Interviewer: The target is a DUF86 domain-containing protein from Methanoregula: MHRTTLQFLDDILESIANIEEDTSGITFEDFSKDRRRRDAVIRNFQVIGEAIKNLPMDLKERYPGTDWKKIAGFRDVLTHVYFGIKYSILWDNATNNLPDLKRAIAKILKEETRRERSPAK

The starting binder is a nanobody: EVQLVESGGGVVQPGRSLRLSCAASGFTISSYSMHWVRQAPGKGLEWIGNINSYGNIYYNPSLKSLVTISRDDSTNTLYLQMNSLRAEDTAIYYCARFISDYTGEIYWGKGTLVTVSS

This is the structural model for those sequences.
């Protein structure tokens, strides 16, 4: 249970790193023209969403500052959004929203790891 | 009530410039990702660009040199400046609000018709 939870948190951080790699050092114009890069970023957002859906509710309740529902649902938003708008929304989330998520998940991973290693509690 | 009302359309000659306005009410325009989209007769929707809640502006690469998006927060108004208009720019122009919060809902304006004709 706790081991599986830490693995999902790690999966989120890994997927964020992959998105960062695919969005660093390029412009939106470069991104919008590169279908393979866009598909990779979308796939990593899918992994993030699925990992969040598998996190325990009590963990999510401990960290209400993160909008778990919004982030988990982002992939579904992309499937319903008109094609042209999709890529600006994807880029915006990758470049402007993802850094906050990265910091939150990294902090949560450290705190949850500490909780598992606590001998008395 | 949320409303988006586009204006500034009409008949213009090729080579001219035109500025479209989108007056927003019922919400603060700077809190959302605001978009311009157009639809030429018999064609699908074509995304023009957006300004997001962080103030960053992105354009469709094929239109980037022809358009400029701006926002006036004091009047709660979105603008689209179009230069060197051609017949292919004839379309209904829509402003749209994207709700970035998790639903993916897009609130569309009613559109304004631009006709580029000699």
């Amino acid at each position: 249970m706790h081991r599986t939870t830490l693995q999902f948190l790690d999966d989120i951080l890994e997927s964020i790193a992959n998105i960062e790699e695919d969005t660093s050092g390029i412009t939106f114009e470069d991104f919008s023209k590169d279908r393979r890069r866009r598909d990779a970023v979308i796939r990593n957002f899918q992994v993030i969403g699925e990992a969040i859906k598998n996190l325990p509710m009590d963990l999510k309740e401990r960290y209400p500052g993160t909008d778990w529902k919004k982030i988990a649902g982002f992939r579904d938003v992309l499937t319903h959004v008109y094609f042209g708008i999709k890529y600006s929304i994807l880029w915006d989330n990758a470049t402007n929203n993802l850094p906050d998520l990265k910091r939150a998940i990294a902090k949560i991973l450290k705190e949850e790891t500490r909780r598992e290693r606590s001998p008395a509690k | 009530e949320v409303q988006l009302v586009e204006s500034g359309g009409g008949v213009v000659q090729p080579g001219r410039s035109l500025r479209l306005s989108c007056a927003a009410s019922g919400f603060t325009i700077s809190s959302y990702s605001m978009h311009w989209v157009r639809q030429a007769p018999g064609k699908g929707l074509e995304w023009i660009g957006n300004i997001n809640s962080y103030g960053n502006i992105y354009y469709n690469p094929s239109l980037k040199s022809l358009v400029t998006i701006s926002r006036d927060d004091s009047t709660n108004t979105l603008y689209l400046q179009m230069n060197s208009l051609r017949a292919e720019d004839t379309a209904i122009y829509y402003c749209a609000r994207f709700i970035s919060d998790y639903t993916g809902e897009i609130y569309w304006g009613k559109g304004t018709l631009v006709t580029v004709s000699s």

Designer: Every structure and change in binding here is computed, not measured.

Interviewer: Binder F98 rests against target V77 and I89, and binder D101 forms a salt bridge with target K70. How would F98V/D101G, both in CDR3, fare against the start?

Designer: Likely better, so both edits carry forward. V98 keeps target I89, the G101 backbone hydrogen-bonds to target N93, and binder H35 and W108 reach target I85. Smaller side chains may let the loop settle closer.

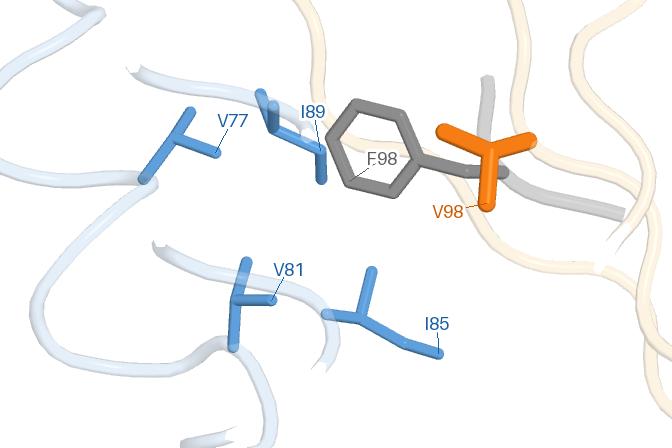
F98V, with the old side chain gray, the new one orange, and target V77, V81, I85 and I89 blue. Throughout, dashed lines are the polar contacts of just the one model drawn; the text follows the consensus of the predictions, so the two can differ.

Interviewer: Binder Y54 touches target N96, while binder Y102 lies against target K70, I71, F74, N93 and N97. With Y54H/Y102S, does predicted binding drop?

Designer: Yes, it is predicted to drop sharply. No reliable bound structure emerges, so blaming the lost ring at 102 is only an inference.

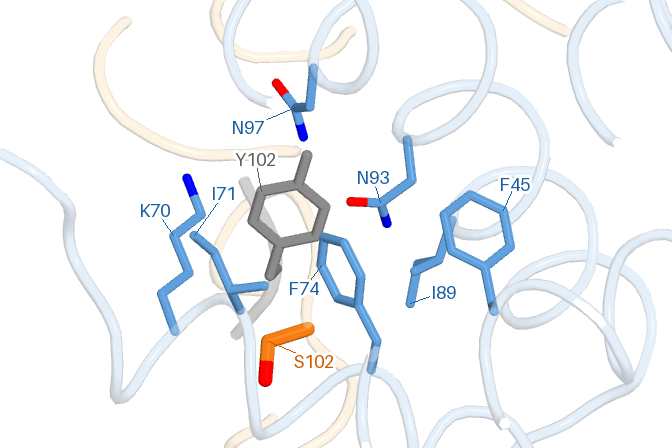
Y102S beside target F45, K70, I71 and F74.

Interviewer: Y102V/G104Q replaces that same tyrosine and binder G104, which grazes target V77, V81 and I89. Would it raise or lower predicted binding?

Designer: Lower it greatly, most likely. The binder's placement is again uncertain, though valine may be too small to replace the ring.

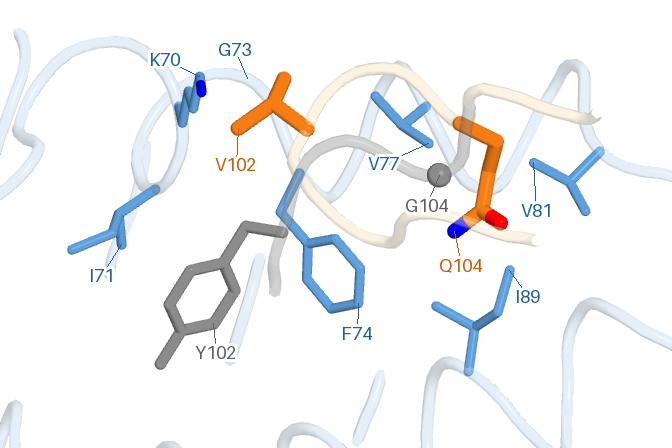
Y102V/G104Q laid onto the earlier design's pose, near target I71, F74, V77 and V81.

Interviewer: Binder G101 has its backbone bond to target N93, and binder I106 touches target I85. Is G101R/I106W expected to make a weaker binder?

Designer: Yes, a far weaker one is predicted. There is no dependable model of the complex, so contacts cannot explain why.

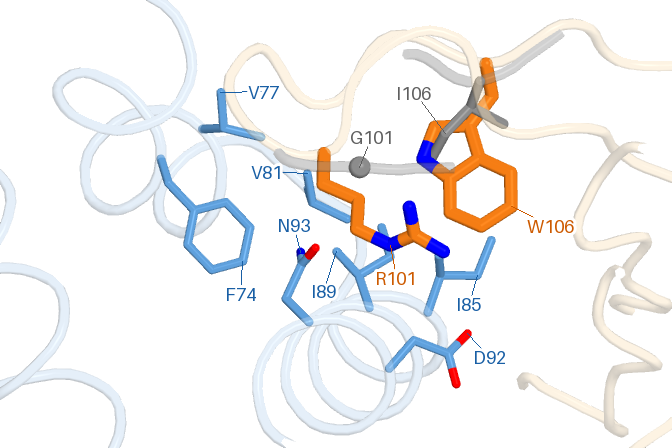
G101R/I106W laid onto the earlier design's pose, near target I85, I89 and N93.

Interviewer: Binder N50 only brushes target S88 and D92, as binder G104 does target V77. True or false: N50D/G104S is predicted to bind less tightly than the best design so far.

Designer: True, as modelled. D50 hydrogen-bonds to target S88 and S104 meets target V77, but binder Y102 loses target N93, and binder W108 trades target I85 for Y82. The new polar groups may not repay the cost of shedding water.

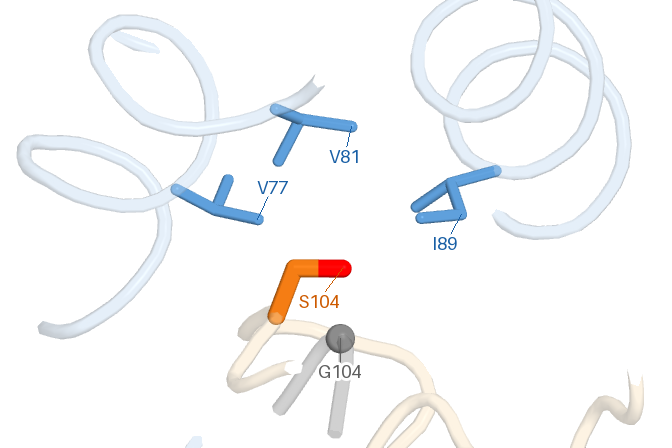
G104S beside target V77, V81 and I89.

Interviewer: Consider Y102F/G104I, at the binder tyrosine beside target K70 and the glycine near target V77. Does it raise, lower or preserve modelled binding?

Designer: It raises predicted binding, and both edits are kept. F102 exchanges target K70 for F45, while I104 spreads across target F74, V77, L78, V81 and I89. Together they seem to cover this hydrophobic surface more fully.

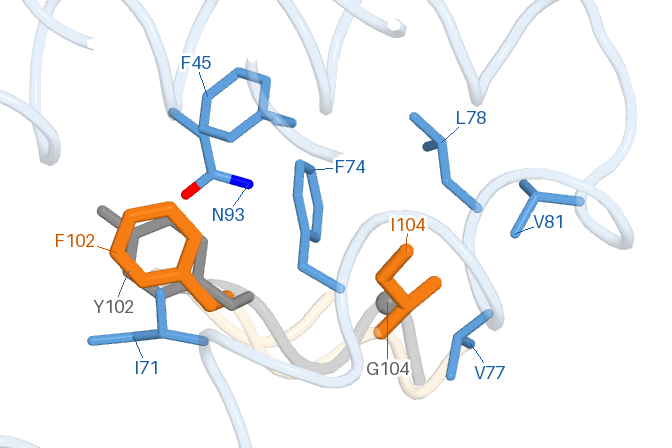
Y102F/G104I among target F45, I71, F74, V77, L78 and V81.

Interviewer: Y59W/I104M changes that isoleucine and binder Y59, which skims target F28. How would it fare against the best design so far?

Designer: Likely worse. W59 gains no real contact, and M104 loses target F74 and L78. Flexible methionine may fit less snugly than branched isoleucine.

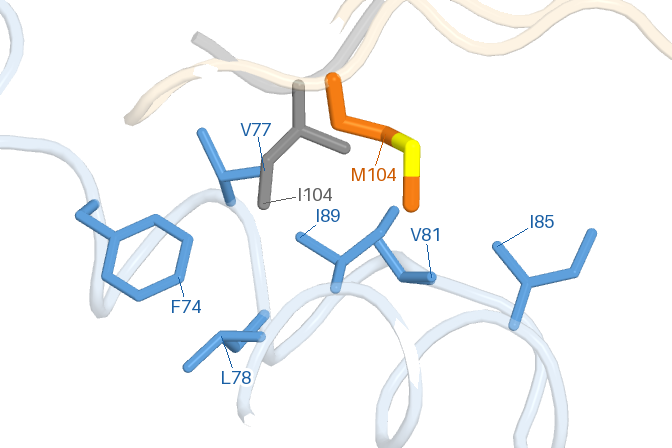
I104M beside target F74, V77, L78 and V81.

Interviewer: Judge Y59L/I106A, at the binder residues near target F28 and on target I85, respectively. Does computed binding drop?

Designer: Yes, it is expected to. L59 remains at the fringe, and A106 has no lasting contact with the target. Leaving target I85 less covered is a plausible cost.

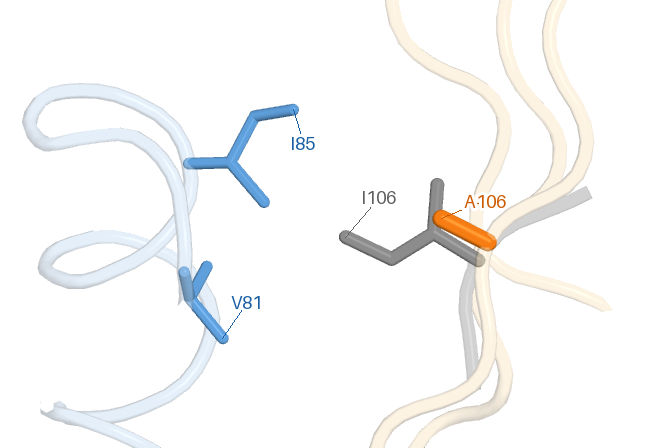
I106A beside target V81 and I85.

Interviewer: Binder F102 reaches target F45, and binder I104 covers the patch around target V77. Would F102Y/I104F raise or lower expected binding?

Designer: Lower it, most likely. Y102 gives up target F45 for K70. F104 gains target I85 but loses F74 and L78, and binder W108 leaves I85. The hydroxyl, the bulkier ring at 104, or both may disturb the fit.

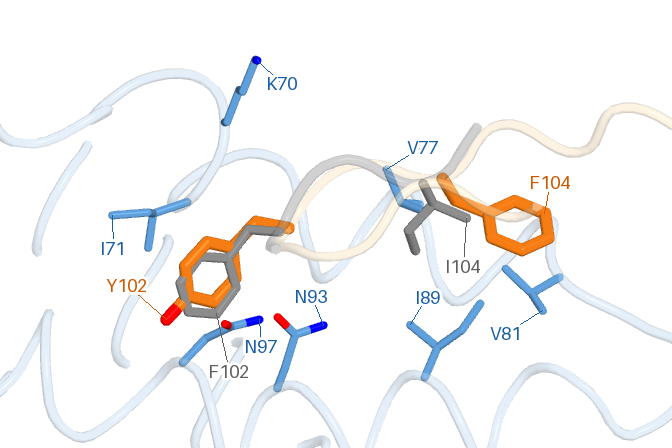
F102Y/I104F among target K70, I71, V77, V81 and I89.

Interviewer: Binder Y54 sits on target N96, with binder I104 still on its hydrophobic patch. Does Y54R/I104F weaken modelled binding?

Designer: No, predicted binding is about unchanged, and neither edit is kept. R54 adds a salt bridge to target D92 and a hydrogen bond to N97, while F104 again misses target F74 and L78. Gains and losses may cancel.

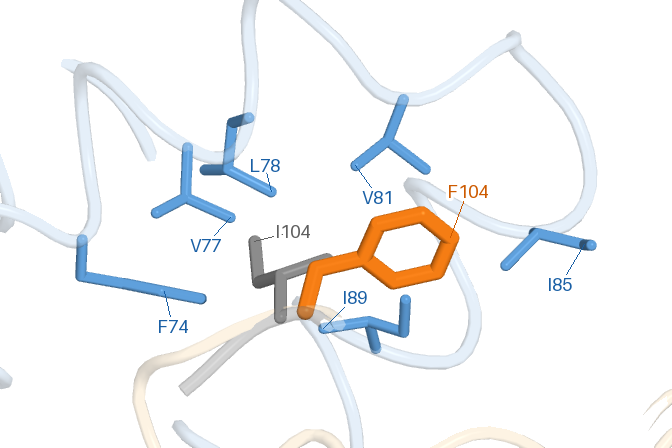
I104F beside target F74, V77, L78 and I85.

Interviewer: Binder T103 hydrogen-bonds to target K70, and binder I104 reaches as far as target L78. True or false: T103I/I104V is expected to bind less tightly.

Designer: False; computed binding is roughly equal, and the best design so far stands. I103 leans on target K70 without the bond, and V104 keeps the target patch except for L78. A smaller branched side chain seems tolerable in this pairing.

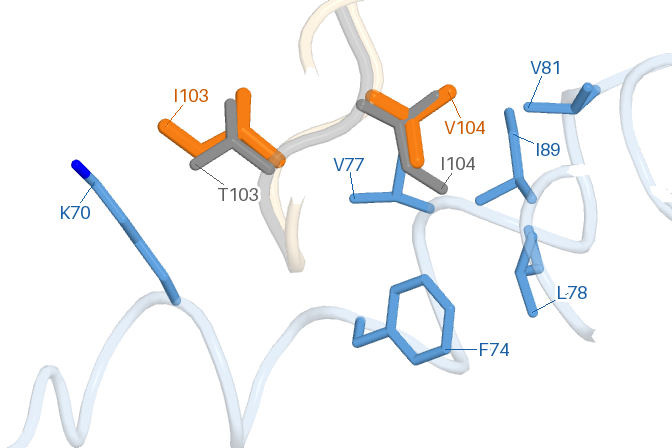
T103I/I104V among target K70, F74, V77, L78 and V81.

Interviewer: In CDR2, binder Y58 touches target F28 and W91, hydrogen-bonding to the latter. Binder G101 bonds to target N93. How would Y58L/G101F fare?

Designer: Likely far better, and both edits carry forward. L58 nestles against target F28 and S88, F101 lies on target N97, and binder S100 and F102 now make backbone hydrogen bonds with target N93. Binder I104 loses target F74, but the overall seating may improve. Neither edit can be credited alone.

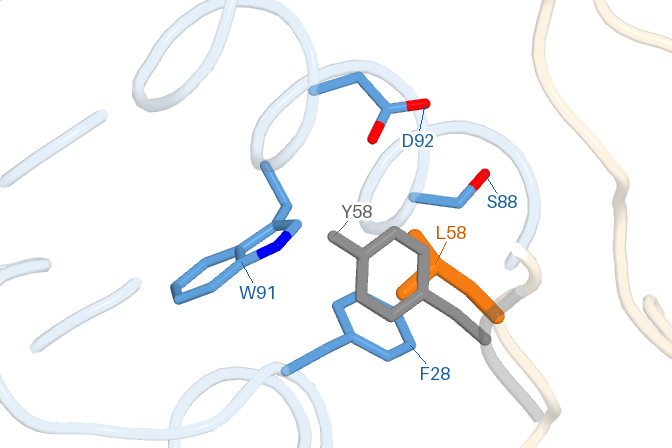
Y58L beside target F28, S88, W91 and D92.

Interviewer: Binder L58 now contacts target F28 and S88, and binder T103 rests on target K70. With L58Y/T103E, does modelled binding drop?

Designer: Yes, steeply, in the prediction. Y58 regains its hydrogen bond to target W91, and E103 forms a salt bridge with target K70, while binder I104 loses a contact with target K86. These contacts hardly explain so large a fall.

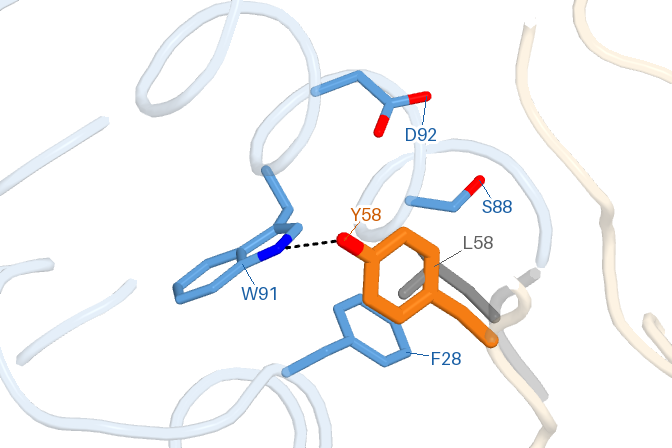
L58Y beside target F28, S88, W91 and D92.

Interviewer: Binder F101 touches target N97, and binder I104 touches target V77, V81, K86 and I89. Would F101P/I104F raise or lower computed binding?

Designer: It is predicted to fall a long way. P101 still meets target N97, but F104 loses target K86, and binder framework residues V37, L45 and W47 leave target F83. A stiffer, bulkier loop may shift the whole binder.

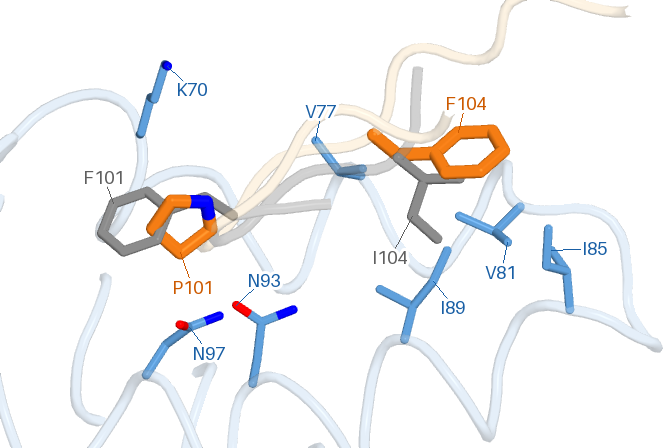
F101P/I104F among target V77, V81, I89 and N97.

Interviewer: Binder S100 touches target I89 and has a backbone bond with N93, while binder L58 sits against target F28 and S88. Is L58Y/S100T predicted to make a weaker binder?

Designer: Yes, much weaker as modelled. Y58 bonds to target W91 and T100 to target D92, yet binder I104, I106 and W108 each lose contact with a target neighbour. Both variants restoring tyrosine fare poorly, suggesting leucine suits 58, though neither isolates it.

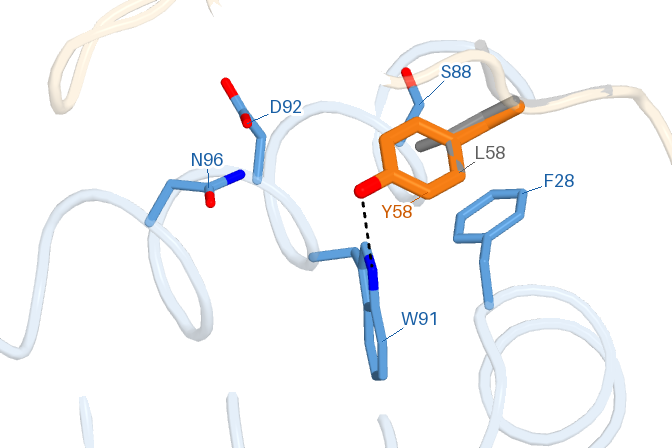
L58Y near target F28, S88, W91 and N96.

Interviewer: Binder H35, in CDR1, contacts target I85, and binder Y59 lies at the edge of target F28. True or false: H35L/Y59D is expected to bind less tightly.

Designer: True, by a wide predicted margin. L35 scarcely reaches target I85, D59 has no stable partner, and binder V37 and W47 lose target F83. Either edit might unsettle the framework's fit.

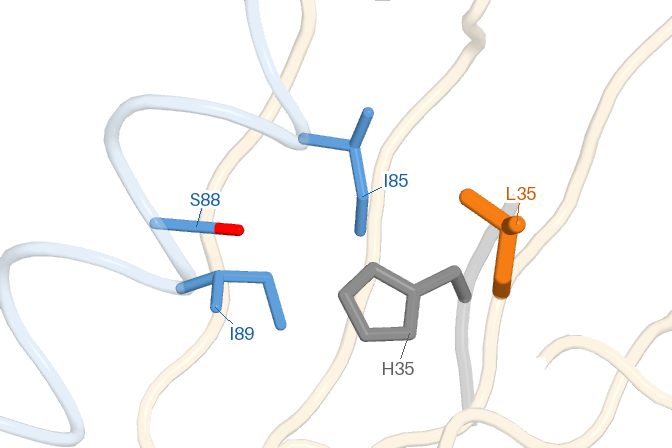
H35L beside target I85, S88 and I89.

Interviewer: Binder F101 lies on target N97, and binder F102 sits among target F45, K70, I71, F74, N93, N97 and L98. Does F101N/F102L raise, lower or preserve predicted binding?

Designer: It lowers expected binding greatly. N101 retains target N97. L102 keeps target I71 and N93 and reaches target L101, but loses the rest, including the aromatic F45 and F74. Leucine probably cannot fill this site as a ring does.

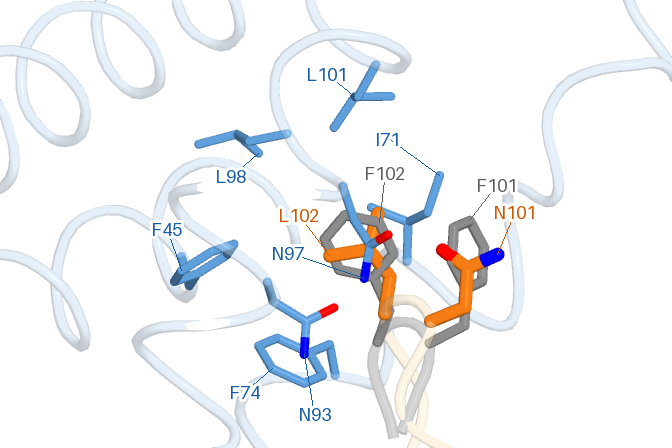
F101N/F102L among target F45, I71, F74, N97 and L101.

Interviewer: Which design is best overall?

Designer: The one carrying Y58L/F98V/D101F/Y102F/G104I, predicted to bind far better than the start: EVQLVESGGGVVQPGRSLRLSCAASGFTISSYSMHWVRQAPGKGLEWIGNINSYGNILYNPSLKSLVTISRDDSTNTLYLQMNSLRAEDTAIYYCARVISFFTIEIYWGKGTLVTVSS

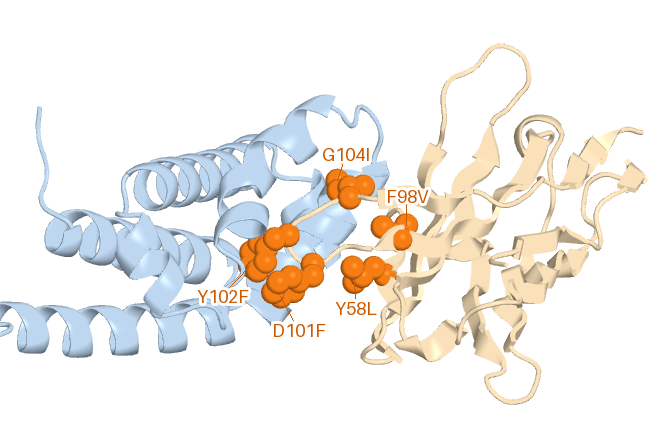
The whole final complex, with the target pale blue, the binder pale orange, and side chains that differ from the start as orange spheres.

Interviewer: What does this target want from a binder?

Designer: The predictions favor a hydrophobic CDR3 against the target's helices. That means an aromatic ring at binder 102, preferably phenylalanine, facing target F45, I71 and F74, and isoleucine or perhaps valine at binder 104, facing target V77, V81 and I89. They also favor binder L58 on target F28 together with binder F101 on target N97, and backbone hydrogen bonds to target N93. Binder H35 and I106 on target I85, and the framework around target F83, look worth preserving.

Edits came in pairs, so single preferences remain inferences. Still, the predictions argue against non-aromatic residues at binder 102, polar or bulkier replacements for isoleucine at 104, and alanine or tryptophan at 106. Avoid trading hydrophobic fit for extra hydrogen bonds or salt bridges, which repeatedly appear without improving predicted binding.